# A nanobody against a bacterial DUF1844 protein

The chemical problem at this site is to cover greasy helical surface without offending the polar groups around it. The target, a bacterial DUF1844 domain-containing protein, presents leucines and isoleucine among serines, acids and arginines, next to a proline-rich N-terminal tail. Its partner here is a 117-residue nanobody. Nothing below is measured; structures and binding effects alike are computed predictions.

Target sequence: MPGGEPNPGEPPPPTFSSLILSLSTQALFTLGEIAESPDAEPQIDLLAGKQLIDLLGVLQEKTSGNLDAGESELMERILYDLRLRFVEIARRSTARPPEN

Starting nanobody: QVQLVESGGGLVQPGGSLRLSCAASRSGLIIDTMGWYRQAPGKERESVASHDILGSTNYADSVKGRFTISRDNAKNTVYLQMNSLKPEDTAVYYCTTRLSPFVPPSWGQGTQVTVSS

In silico complex, binder last:
């Protein structure tokens, strides 16, 4: 389906929020919370997922004191959400043996 | 891919109002952009309104001043208040979401809005 309402060749300027939302989305893919495409089987990679979450933590530390209120709130929400999801997924992985 | 459920469509007289709702199936998910597109019979799908997680909104020129988009981030629900409806607003209205700016949108199945006497 073509995008009939183009922002004609000028992409939106990147923001700090776009960066952390993109990393958060990648973490969700890596943790199997969403599929990368409609036909893809969700795959869980706990190590890679933790690395992405830790990277967001590094960004929070490096930007401390330099975020506006909206950015700071979004960063906190993203990290809280991803960390909670990680714990739940890790718990399921240890409580439910794989069927191989 | 986030599942979306639209509601609120229907038949209304010119000058009337409708309010559309769209809920993402996962209320705890952080979604960057939620919005509405519409497609009238024989026409291409067009953007109507959008609302990002930081509160920025955009509207098609044809609906400015008549339509208002709002969202409830806690419920991952977006609303479209449509006032002063005209026959040319008749279309199937589709809810859309993007988890982040570079991810393809998810789409609802659409809700019919018909404006006629």
């Amino acid at each position: 389906m073509p995008g009939g309402e183009p922002n004609p060749g000028e992409p939106p300027p990147p923001t700090f929020s776009s960066l952390i939302l993109s990393l958060s989305t990648q973490a969700l893919f890596t943790l199997g919370e969403i599929a990368e495409s409609p036909d893809a089987e969700p795959q869980i990679d706990l190590l890679a997922g933790k690395q992405l979450i830790d990277l967001l933590g590094v960004l929070q530390e490096k930007t401390s004191g330099n975020l506006d209120a909206g950015e700071s709130e979004l960063m906190e929400r993203i990290l809280y959400d991803l960390r909670l999801r990680f714990v739940e997924i890790a718990r399921r992985s240890t409580a439910r043996p794989p069927e191989n | 891919q986030v599942q979306l459920v639209e509601s609120g469509g229907g038949l209304v007289q010119p000058g009337g109002s409708l309010r559309l709702s769209c809920a993402a199936s996962r209320s705890g998910l952080i979604i960057d952009t939620m919005g509405w597109y519409r497609q009238a019979p024989g026409k291409e799908r067009e953007s109507v309104a959008s609302h990002d997680i930081l509160g920025s909104t955009n509207y098609a020129d044809s609906v400015k001043g008549r339509f208002t988009i709002s969202r409830d981030n806690a419920k991952n629900t977006v609303y479209l208040q449509m006032n002063s409806l005209k026959p040319e607003d008749t279309a199937v209205y589709y809810c859309t979401t993007r988890l982040s700016p570079f991810v393809p949108p998810s789409w609802g199945q659409g809700t019919q809005v018909t404006v006629s006497s």

Numbering runs sequentially along each chain and follows no antibody scheme. Each mutant is built on the best design so far and compared with it.

## CDR3 and CDR1 on the helices

We begin with S100R in CDR3, where the binder's serine rests against target L21 and S22. The predicted effect is strongly negative. The mutant has no reliable placement on the target, so there are no new contacts to inspect. A long, charged side chain probably cannot fit where the serine sits.

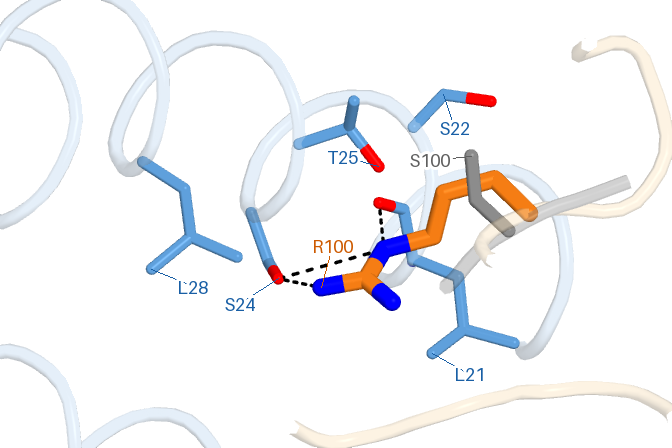
S100R beside target L21, S22 and T25, with the old side chain gray, the new one orange and target residues blue. Only one of the repeated predictions is pictured each time, with dashes for its possible hydrogen bonds; a bond that most other predictions lack is treated as absent in the text.

In CDR1, L29F+I30R replaces a leucine that touches target L28 and an isoleucine that lies against target R77, I78 and D81. The pair is predicted to impair binding, and the docking becomes uncertain. Arginine might pair with D81, but it also brings positive charge near R77, while phenylalanine demands extra room. Either change could be responsible.

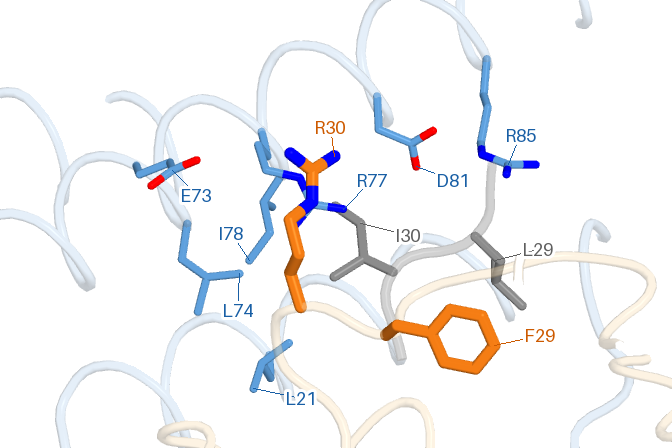
L29F+I30R laid onto the earlier design's pose, near target R77, I78 and D81.

S100K puts a lysine in place of the serine that meets target L21 and S22. This mutant is inferior by the score and has no trustworthy binding geometry. Lysine is slimmer than arginine, but presumably faces a similar problem of length and charge.

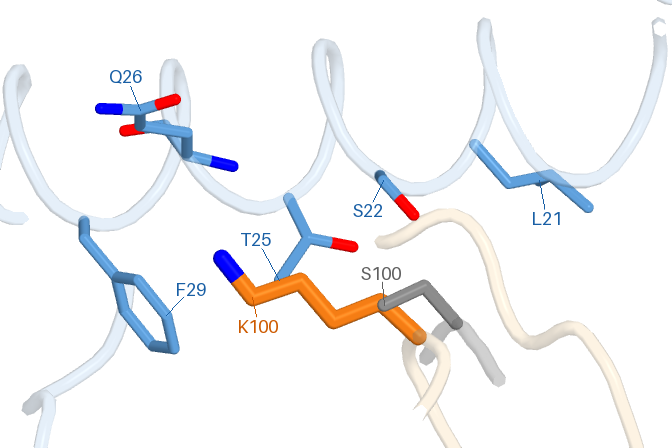
S100K laid onto the earlier design's pose, with target L21, S22 and T25.

G28N+I30L changes a CDR1 glycine that only grazes target D81 and R85, along with the isoleucine on target R77, I78 and D81. The predicted effect is essentially neutral. The binder's N28 makes a backbone hydrogen bond to target R85, and its L30 keeps R77 and I78 but gives up D81. Binder L29 picks up target I34, while binder V103 leaves target T25. These gains and losses may simply cancel, and the pair is not kept.

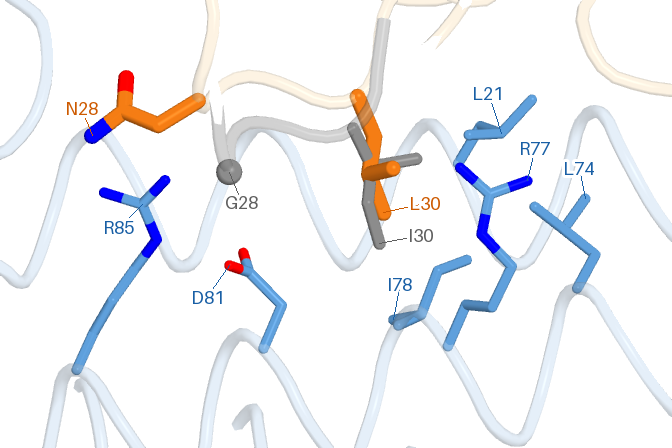
G28N+I30L near target R77, I78, D81 and R85.

S100T adds a methyl group to the serine against target L21 and S22. It is computed to be unfavorable, and no dependable pose emerges. Threonine is neutral and keeps the hydroxyl, so charge cannot be the whole story here. I infer that there is little room even for a branch close to the backbone. The starting design remains the best so far.

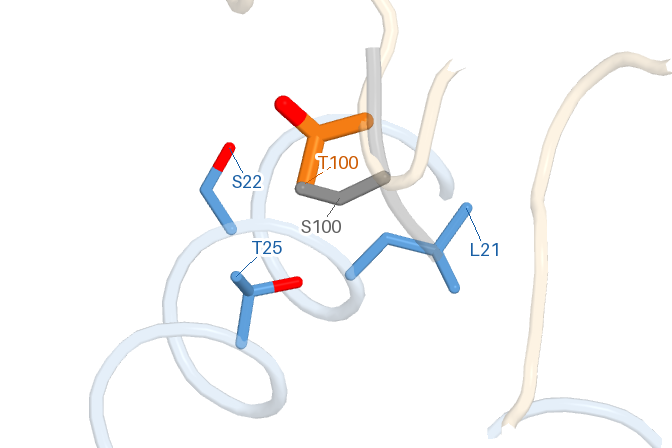
S100T with target L21, S22 and T25.

## Where the tail meets the first helix

D52Q alters a CDR2 aspartate that has no consistent contact with the target. The change is predicted to improve binding, and it is carried forward. The glutamine reaches P12 in the target's tail. Elsewhere, binder I30 gains target L21, and binder L54 gains target S17 and E71. A longer, uncharged side chain probably lies more comfortably against a proline ring than a carboxylate does, and may let the neighboring loops settle.

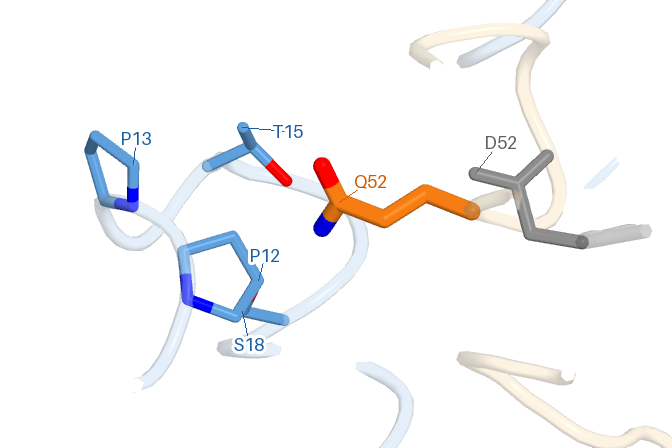
D52Q with target P12, P13, T15 and S18.

In CDR3, R98M+P105F replaces two residues that each just brush target P8. The score is about unchanged, so the pair is left behind. Binder F105 lies against target N7 and makes a backbone hydrogen bond to it, while M98 only skims that residue. Binder W107 gains target P8 and binder D32 hydrogen-bonds to target S17, but binder V103 loses target T25. Added contact with a probably mobile stretch of tail need not bring a net benefit.

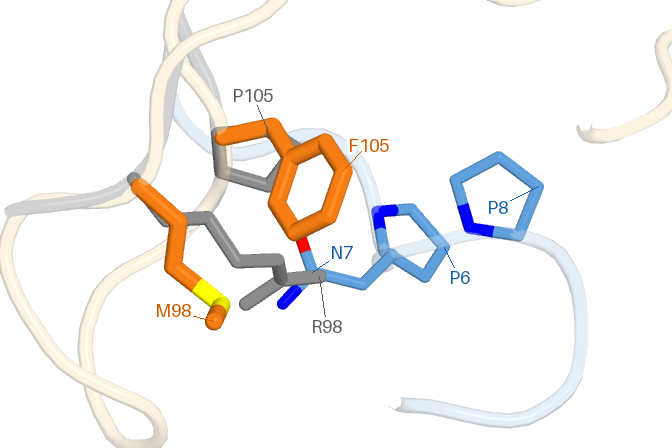
R98M+P105F alongside target P6, N7 and P8.

S100Y places an aromatic ring where the binder's serine touches target L21 and S22. The predicted effect is negative. The tyrosine retains both contacts and adds target T25, but its neighbors pay: binder F102 loses target S22, and binder V103 loses target T25 and F29. The ring appears to prop the rest of CDR3 off the helix, consistent with a cramped site. Serine stays.

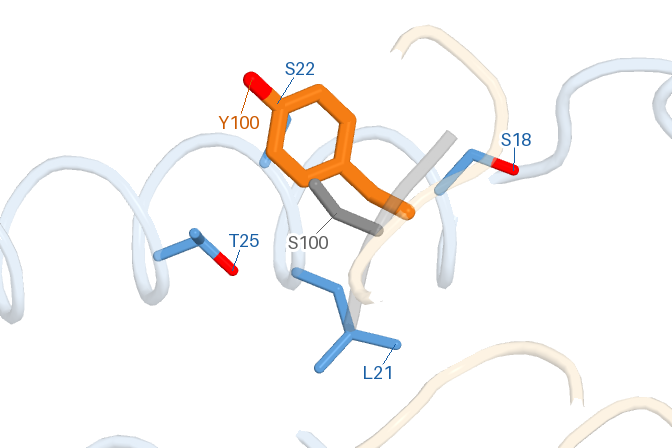
S100Y with target S18, L21, S22 and T25.

Next door, P101L replaces the binder proline that sits on target S18. This mutant is superior by the score and becomes the best design so far. The leucine only lightly touches target P14 and S22. Binder Q1 gains target P38, while binder F102 loses target S22 and binder V103 loses target T25. The contacts do not explain the gain well; one possibility is that removing the proline ring relaxes the loop backbone.

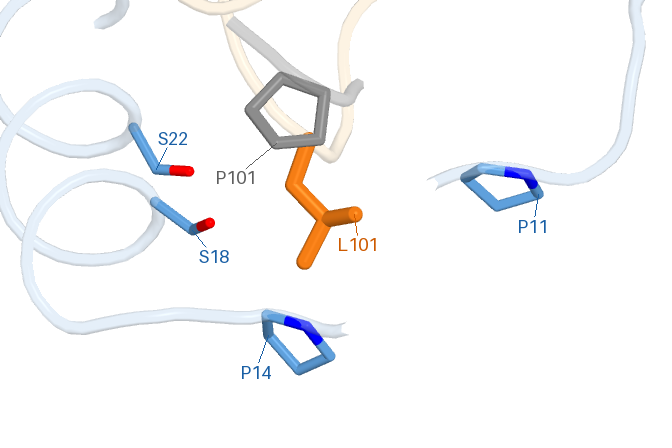
P101L near target P11, P14, S18 and S22.

## CDR1 across the helical face

G28W+D32E changes two binder residues in CDR1. In the current design, the glycine makes a backbone hydrogen bond to target R85, and the aspartate rests on target L21. Together the changes are computed to be favorable, and both are kept.

The tryptophan spreads over target L28, E33 and R85 and makes a backbone hydrogen bond to target R77. The glutamate keeps target L21 and now both touches and hydrogen-bonds to target S18. Binder Q1 forms a main-chain hydrogen bond with target A35, binder L29 gains target I34, and binder I30 gains target L74. Binder R26 no longer sits close to the like charge of target R85. Against this, binder I53 loses target L74 and binder L54 loses target S17.

An indole is well suited to covering a leucine and the aliphatic stems of charged residues, and glutamate's extra methylene plausibly brings S18 within reach. Because the changes arrive together, I cannot divide the credit.

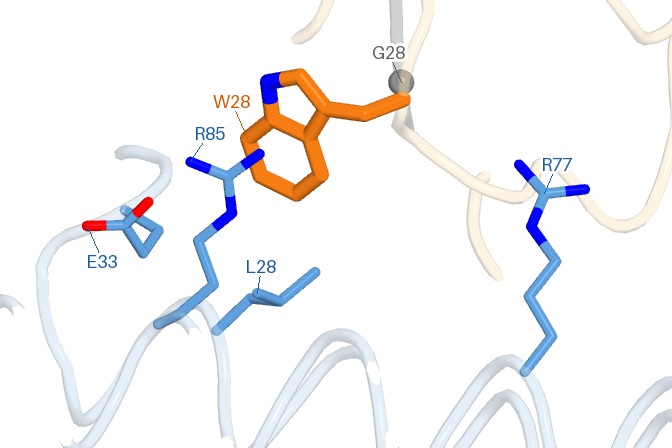
G28W with target L28, E33, R77 and R85.

## CDR2 between helix and tail

L54G removes the binder side chain that lies on target G70 and L74. The mutant is inferior by the score. Glycine makes only glancing contact with target T15 and S17. Binder I30 also loses target I78, and binder S50 loses both its packing and its hydrogen bond at target P8. The leucine may help position CDR2 as well as supplying hydrophobic contact.

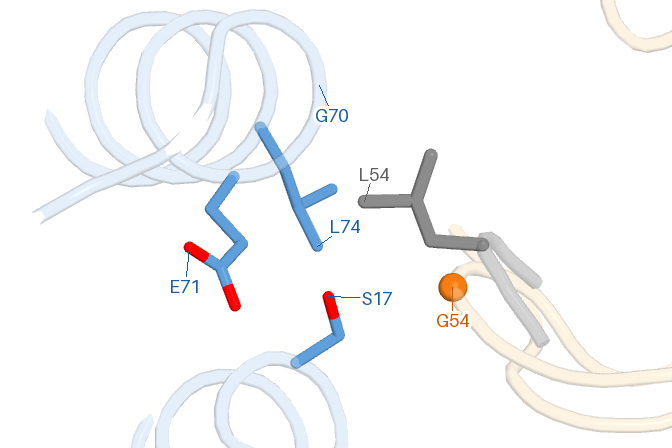
L54G near target S17, G70, E71 and L74.

Y59D replaces a binder tyrosine that makes only marginal contact with target P8. It is predicted to impair binding. The aspartate finds no lasting partner. Binder I53 and L54 gain target L74 and E71, respectively, but binder Q1 loses target A35 and P38, and binder S47 loses target P8. So faint an original contact hardly explains this, and the tyrosine may mainly support the nanobody's own structure.

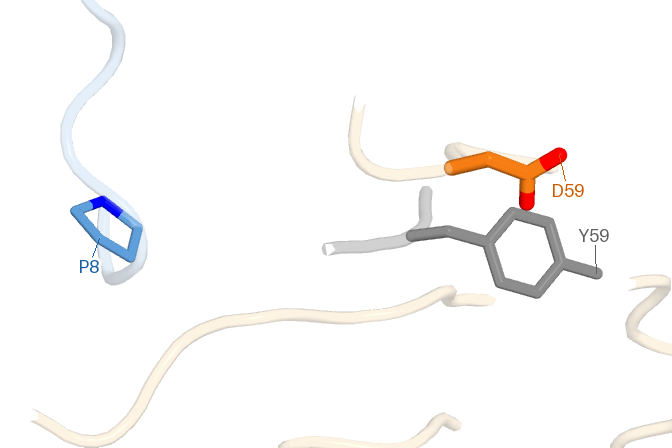
Y59D with target P8.

S50T modifies a binder serine that rests on target P8 and hydrogen-bonds to its backbone. The predicted effect is negative. Threonine holds no stable contact with the target, and binder S47 loses its hydrogen bond to the backbone of target G9. The added methyl probably crowds the tail away from both hydroxyls.

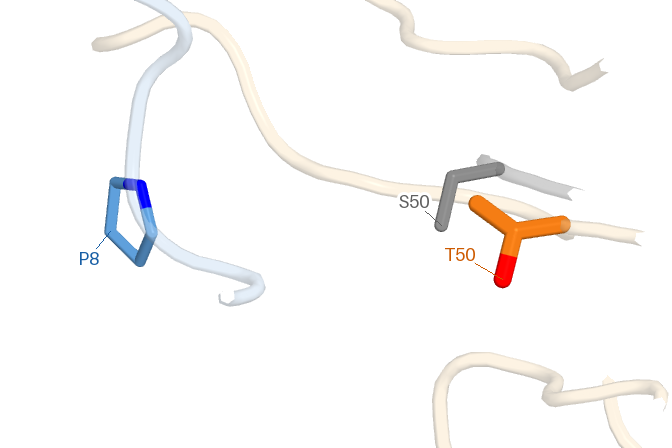
S50T with target P8.

L54V puts a shorter, β-branched residue in place of the binder leucine on target G70 and L74. This is computed to be strongly unfavorable. Valine keeps L74 but not G70, and the hold on the tail suffers: binder S47 loses target P8 and G9, and binder S50 loses its hydrogen bond to target P8. Since glycine costs less, missing bulk cannot be the entire reason. Branching next to the backbone may also distort the loop. None of these CDR2 changes is retained.

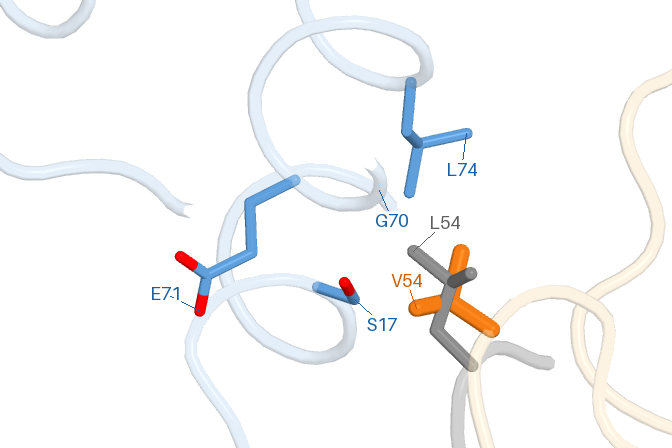
L54V near target S17, G70, E71 and L74.

## CDR1 at the edges of the helical face

E32Y replaces the binder glutamate that hydrogen-bonds to target S18 and lies against S18 and L21. By the score, the mutant is far inferior, and its position on the target cannot be assigned with confidence. Aspartate and glutamate both allow a defined pose, so the site may need a carboxylate, lack room for a rigid ring, or both.

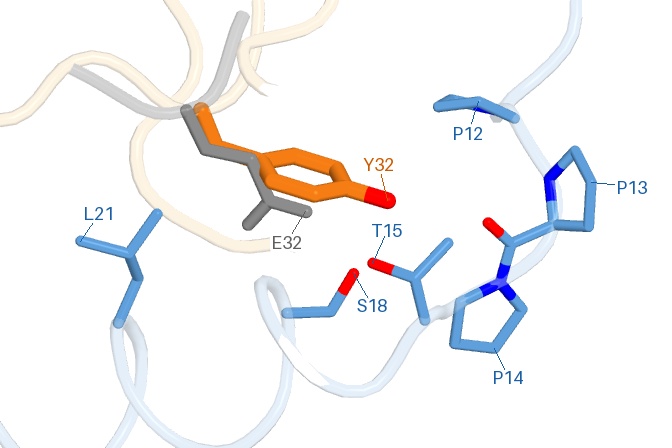
E32Y laid onto the earlier design's pose, with target P14, T15, S18 and L21.

W28Y exchanges aromatics at the binder position that covers target L28, E33 and R85 and makes a backbone hydrogen bond to R77. The change is predicted to impair binding, so tryptophan stays. Tyrosine hydrogen-bonds to target E33 but does not reproduce the indole's packing. Binder R45 gains target P2 and binder L54 gains target S17 and E71, while binder Q1, L29 and S47 lose their contacts with target A35, I34 and G9, respectively. Broad coverage seems to be worth more here than an exposed hydrogen bond.

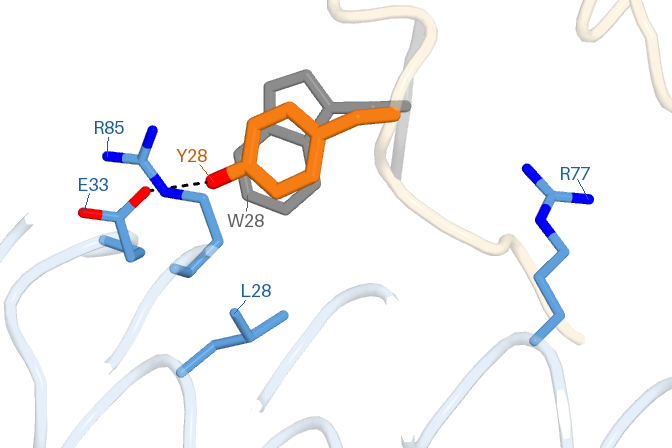
W28Y with target L28, E33, R77 and R85.

## The whole interface

The best design overall carries G28W+D32E+D52Q+P101L. It is far superior to the starting nanobody by the score, although the predicted interface is only moderately confident.

Final nanobody: QVQLVESGGGLVQPGGSLRLSCAASRSWLIIETMGWYRQAPGKERESVASHQILGSTNYADSVKGRFTISRDNAKNTVYLQMNSLKPEDTAVYYCTTRLSLFVPPSWGQGTQVTVSS

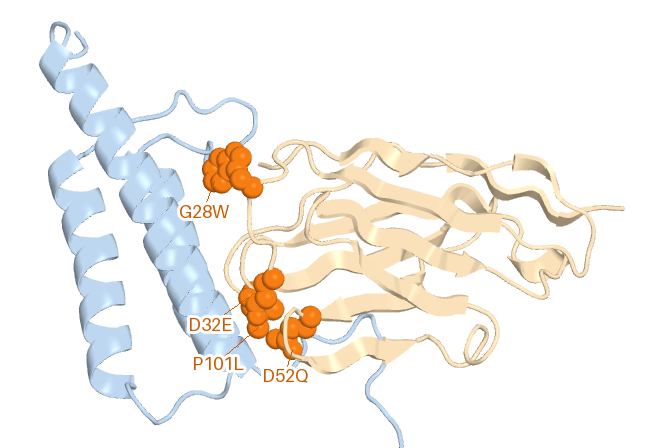
The final complex, with the target pale blue, the binder pale orange and side chains that differ from the start as orange spheres.

On the helices, the predictions favor broad hydrophobic coverage with well-placed polar groups. Binder position 28 prefers tryptophan to tyrosine over target L28, E33 and R85. Aliphatic L29 and I30 of the binder cover target I34 and the patch formed by L21, L74, R77 and I78, and binder position 54 needs leucine's shape against target G70 and L74. Binder E32, favored together with W28, supplies a hydrogen bond to target S18.

In CDR3, the predictions favor a small serine at binder position 100 against target L21 and S22. Beside it, binder L101 ends up on target P12, P14 and S18, while binder L99, F102 and V103 line target T25, S22 and F29. Along the tail, the favored arrangement has neutral binder Q52 on target P12 and the small hydroxyls of binder S47 and S50 at the backbone of target G9 and P8.

In the binder, the predictions argue against enlarging S100, shortening L54, placing tyrosine at 32 or aspartate at 59, and combining L29F with I30R. They also warn against β-branching at 50, 54 and 100, where apparently conservative changes are all computed to be unfavorable.